Q: The target is the ascorbate-specific PTS system EIIA component from Lactobacillaceae: MSDTLEITPQEIQLNATASNWEDAIKVASKPLVDSNRITDAYVNNMIESVKKLGPYIVIAPGLALGHARPSEAVKETSFAITTFQNGIKFGNKDNDPVDLVVILASTSDTAHLSLLQKIVTFLNDSKNLDTLRGATTHADAVLIANKINGGNQHESS

The starting binder is a nanobody: EVQLVESGGGLVQPGGSLRLSCAASGYFSILMPVGWYRQAPGKGREFVAAIYGPSVTKYADSVKGRFTISRDNSKNTVYLQMNSLRAEDTAVYYCAASPYFDSRFDYWGQGTQVTVSS

Where does it sit?

A: Against helices and loops around target Y56, H67, R69 and H112, mainly through CDR3. Numbering is sequential, not an antibody scheme. All structures and binding effects are computed estimates, untested by experiment.

Q: What comes of swapping the binder's Y to P at position 27, K to Y at 58 and P to Y at 99?

A: This mutant is a better predicted binder and becomes the baseline. The pose shifts: binder Y58 reaches target Y56, Y99 keeps a backbone hydrogen bond to target H112, and position 27 loses its bond to target T121. No swap can be credited alone.

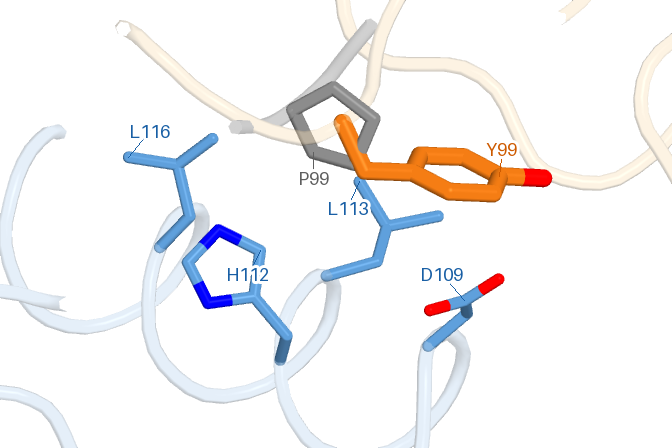
P to Y at 99 near target H112 and L113, with the old side chain gray, the new orange and target residues blue. Throughout, dashed lines are the polar contacts of just the one model drawn; the text follows the consensus of the predictions, so the two can differ.

Q: And Y to G at position 99, Y to I at 100 and D to L at 102?

A: They are predicted to be strongly deleterious. No reliable pose emerges, perhaps because binder Y100's hydrogen bond to target D109 and binder D102's salt bridge to target R69 become impossible.

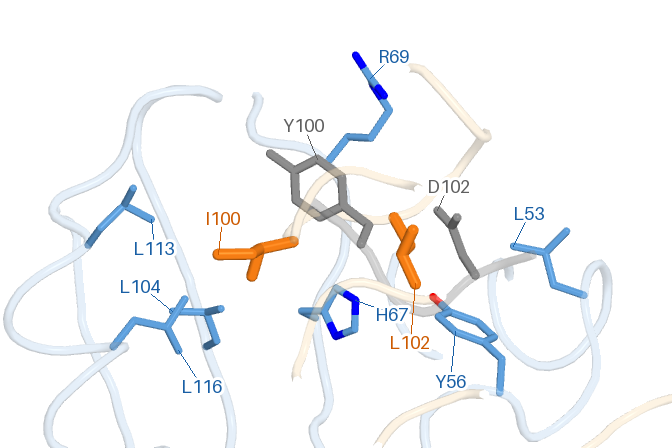
Y to I at 100 and D to L at 102, near target L53, H67 and R69.

Q: What about P to W at position 27, Y to M at 52 and F to L at 101?

A: The set is predicted to be neutral, so the baseline stays. Binder W27 covers the target's L113 helix, M52 loses target Y56, and L101 still meets target I59 and H67. Gains and losses may cancel.

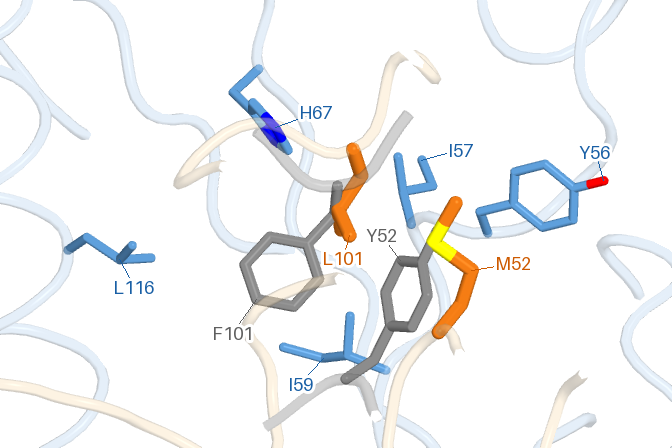
F to L at 101 and Y to M at 52, near target Y56, I59 and H67.

Q: Y to Q at position 100, D to S at 102 and R to S at 104?

A: The mutant is far less likely to bind, by the model, and its placement is uncertain. All the replaced residues contact target R69 in the baseline, suggesting a lost anchor.

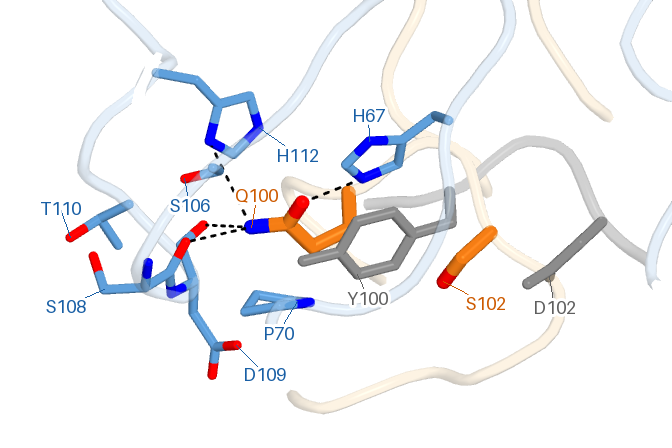
Y to Q at 100 and D to S at 102, near target H67, D109 and H112.

Q: S to F at position 29, V to I at 56 and F to G at 101?

A: These are predicted to be beneficial and carry forward. Binder I56 lies against target G54, P55 and Y56, while G101 gives up ring packing and bonds through its backbone to target S49. Removing bulk may permit the shifted pose, which seats binder F28 on the target's L113 helix.

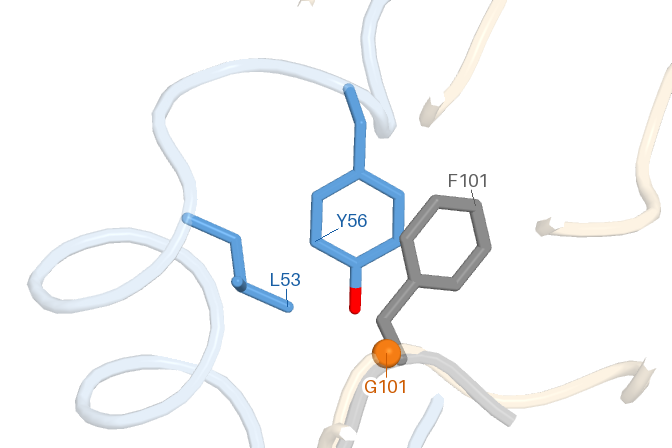
F to G at 101 near target L53 and Y56, with the old binder laid onto the new pose.

Q: How about Y to L at position 52, Y to G at 99 and Y to A at 100?

A: That gives a far poorer predicted binder, with no dependable pose. Stripping the rings that meet target Y56, L113 and H112 probably removes too much buried surface.

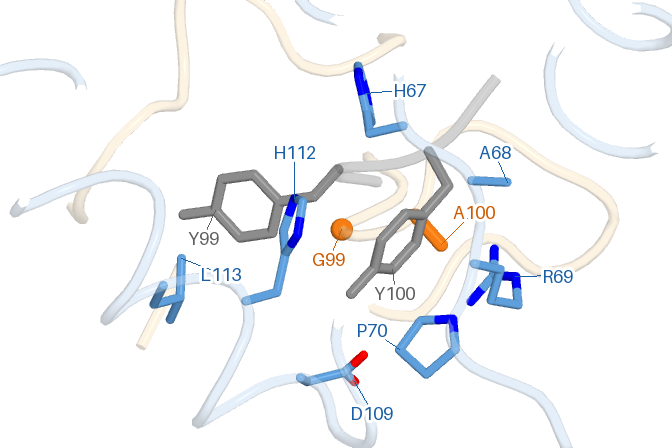
Y to A at 100 and Y to G at 99, laid onto the earlier pose near target D109, H112 and L113.

Q: Y to R at position 52, G to N at 53 and I to V at 56?

A: By the model, this mutant is less likely to bind. Binder R52 preserves packing with target L53 and Y56, but the shorter V56 loses hold of that loop, a plausible cost.

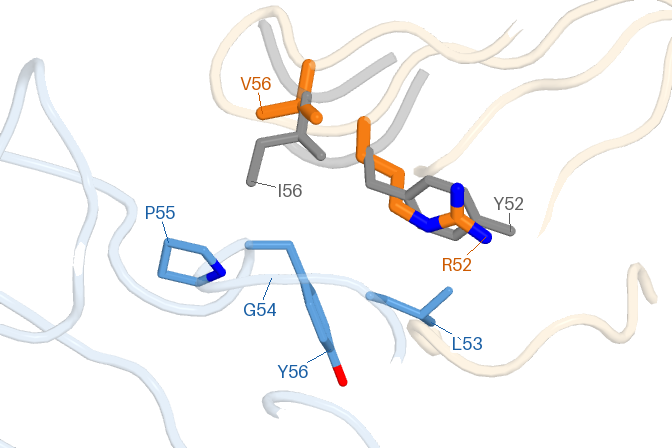
Y to R at 52 and I to V at 56, near target L53 through Y56.

Q: F to Y at position 28, Y to N at 52 and S to D at 98?

A: A strongly deleterious effect is predicted. Binder Y28 loses target L113 and V120, and N52 trades ring packing for a hydrogen bond to target L53's backbone. Both patches seem to prefer hydrophobic contact.

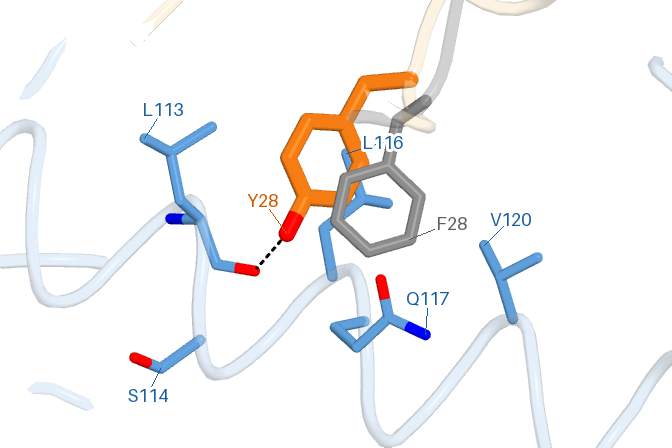
F to Y at 28, near target L113, L116 and V120.

Q: What happens with I to T at position 56, S to T at 98 and G to H at 101?

A: The model makes binding much less likely. Binder H101 adds a hydrogen bond to target H67, yet T56 leaves the target's P55 loop. That loss may contribute, though the contacts hardly explain so large a drop.

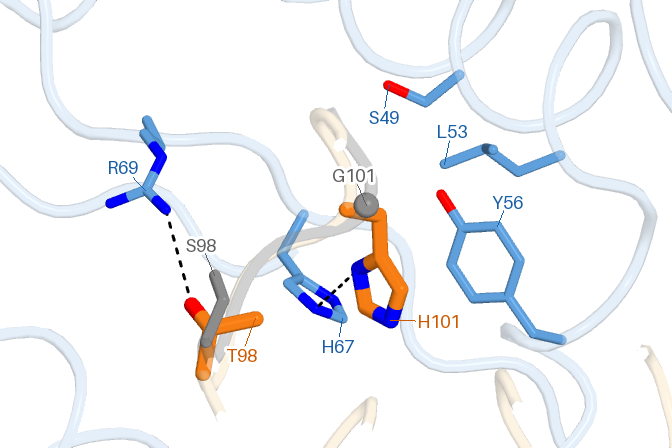
G to H at 101 and S to T at 98, near target S49, H67 and R69.

Q: F to H at position 28, S to E at 98 and D to E at 106?

A: This is a much poorer predicted binder. The pose shifts, and binder E106 retains the salt bridge to target R69, but H28 holds only target L113. Polar histidine probably suits this largely hydrophobic helix face badly.

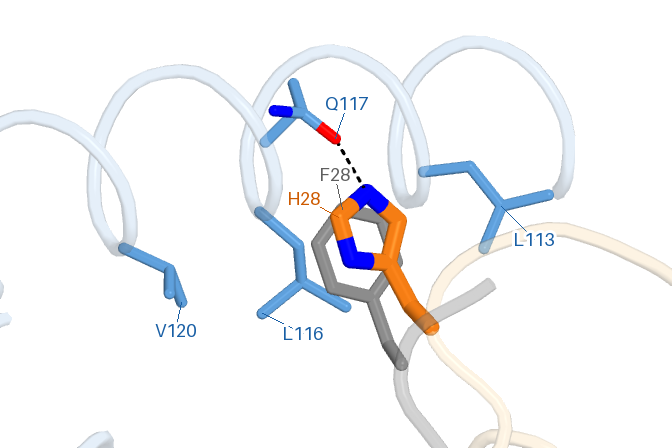
F to H at 28, near target L113, L116, Q117 and V120.

Q: I to S at position 30, P to S at 54 and S to D at 103?

A: The mutant is more likely to bind, by the model, and becomes the baseline. Binder D103 forms a salt bridge with target K52, while the new serines make little contact. Binder S98 and Y107 also gain hydrogen bonds to target R69 and D109 respectively, so charge pairing may be only part of the reason.

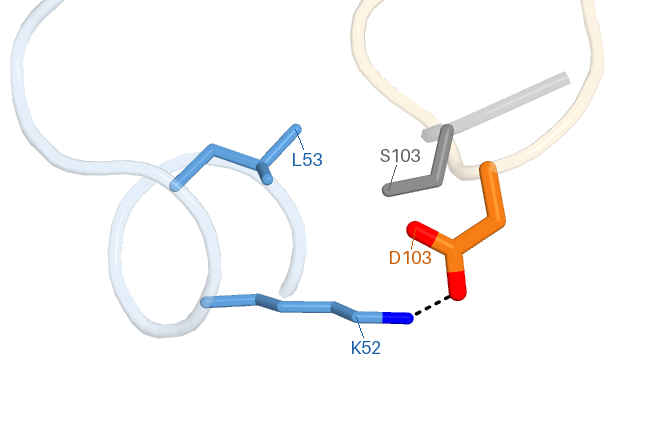
S to D at 103, near target K52 and L53.

Q: And Y to N at position 52, Y to W at 58 and D to L at 106?

A: Together they are predicted to be strongly deleterious. In a shifted pose, binder N52 and W58 merely graze the target's L53 loop, losing the tyrosines' packing and hydrogen bonds. Uncharged binder L106 cannot pair with target R69.

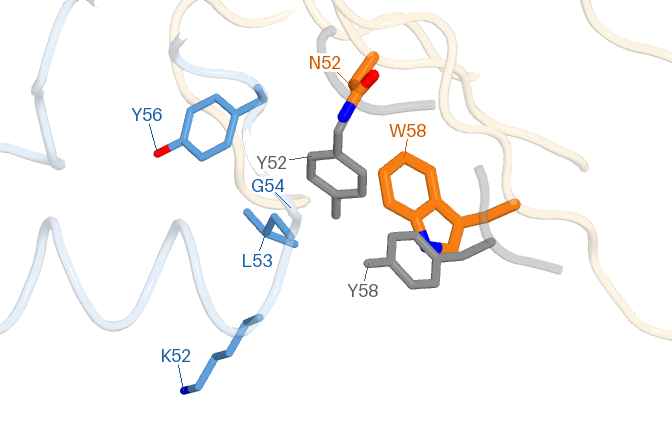
Y to W at 58 and Y to N at 52, near target K52, L53 and Y56.

Q: F to V at position 28, S to K at 55 and Y to N at 100?

A: Predicted binding is far poorer, with no trustworthy pose. The smaller side chains presumably cannot replace binder F28 on the target helix or binder Y100 beside target P70 and H112.

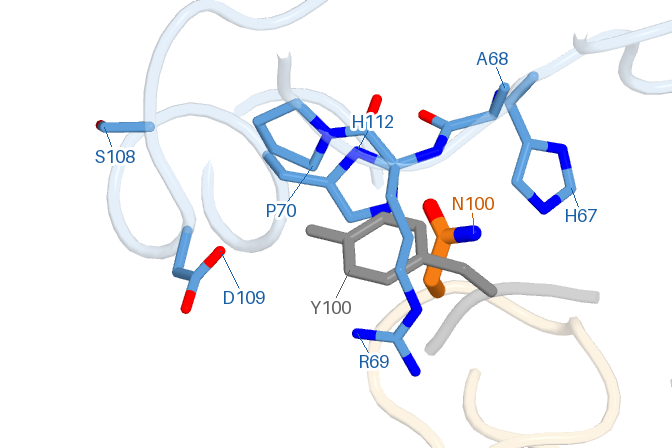
Y to N at 100, near target R69, P70, D109 and H112.

Q: Y to R at position 58, with Y to L at both 99 and 100?

A: The model finds this mutant much less likely to bind. Binder L100 keeps some packing but lacks a hydroxyl for target D109, and R58 loses the bonds to the target's K52 and L53 backbone. Hydrophobicity alone seems insufficient.

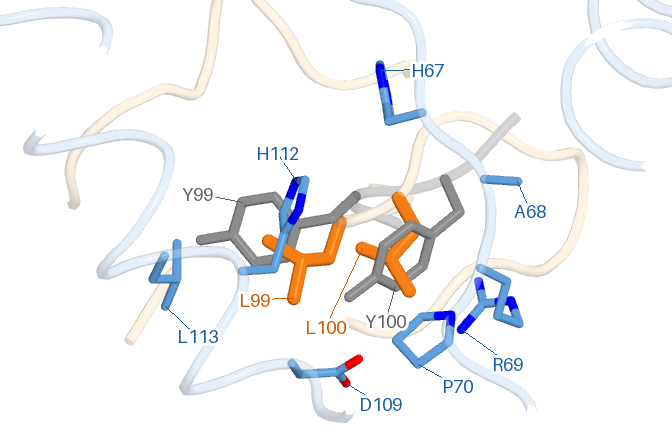
Y to L at 99 and 100, near target R69, D109, H112 and L113.

Q: Y to K at position 58, Y to L at 99 and G to M at 101?

A: These swaps are predicted to be deleterious. Binder M101 packs extensively around target M46, V50 and I57, but K58 and L99 lose the tyrosines' hydrogen bonds. The added packing apparently does not compensate.

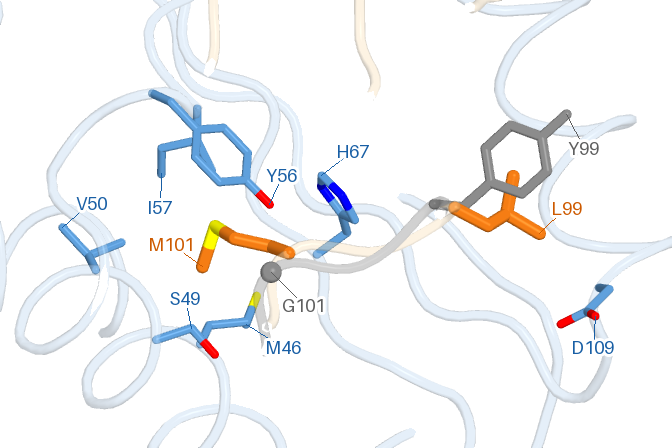
G to M at 101 and Y to L at 99, near target M46, V50, H67 and D109.

Q: S to W at position 98, R to E at 104 and D to E at 106?

A: The result is a far poorer predicted binder. Binder E104 removes a like charge beside target R69 but forms no salt bridge. Meanwhile binder W98 and E106 lose their polar links to that arginine, and binder D103 its salt bridge to target K52. Geometry seems to matter as well as charge.

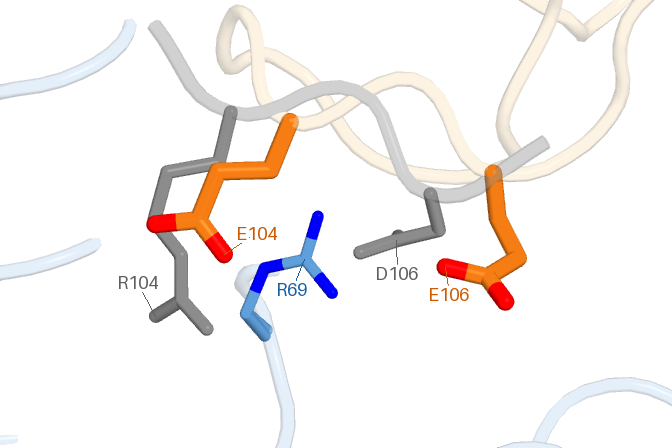
R to E at 104 and D to E at 106, near target R69.

Q: Which design is best overall?

A: It carries Y to P at 27, S to F at 29, I to S at 30, P to S at 54, V to I at 56, K to Y at 58, P to Y at 99, F to G at 101 and S to D at 103. With a confidently modeled interface, it is a far better predicted binder than the start: EVQLVESGGGLVQPGGSLRLSCAASGPFFSLMPVGWYRQAPGKGREFVAAIYGSSITYYADSVKGRFTISRDNSKNTVYLQMNSLRAEDTAVYYCAASYYGDDRFDYWGQGTQVTVSS

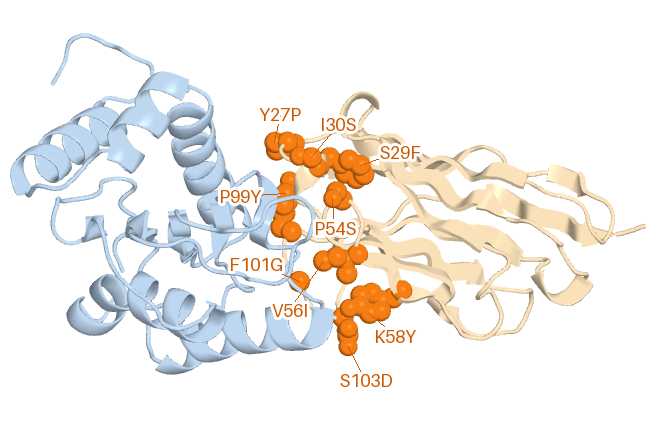
The final complex, target pale blue and binder pale orange, with changed side chains as orange spheres.

Q: What does this target want from a binder?

A: The predictions favor a nonpolar ring, binder F28, against target L113, L116 and V120, and binder Y52, I56 and Y58 along the target's L53 to Y56 loop. In CDR3 they favor Y99 and Y100 beside target H112, with Y100 bonding to target D109, and a small G101. Binder aspartates 102 and 106 pair with target R69, and 103 with target K52.

They disfavor replacing binder Y100, making 28 more polar, shortening 56 or disturbing the polar network around target R69. Because the swaps come in groups, each preference remains an inference.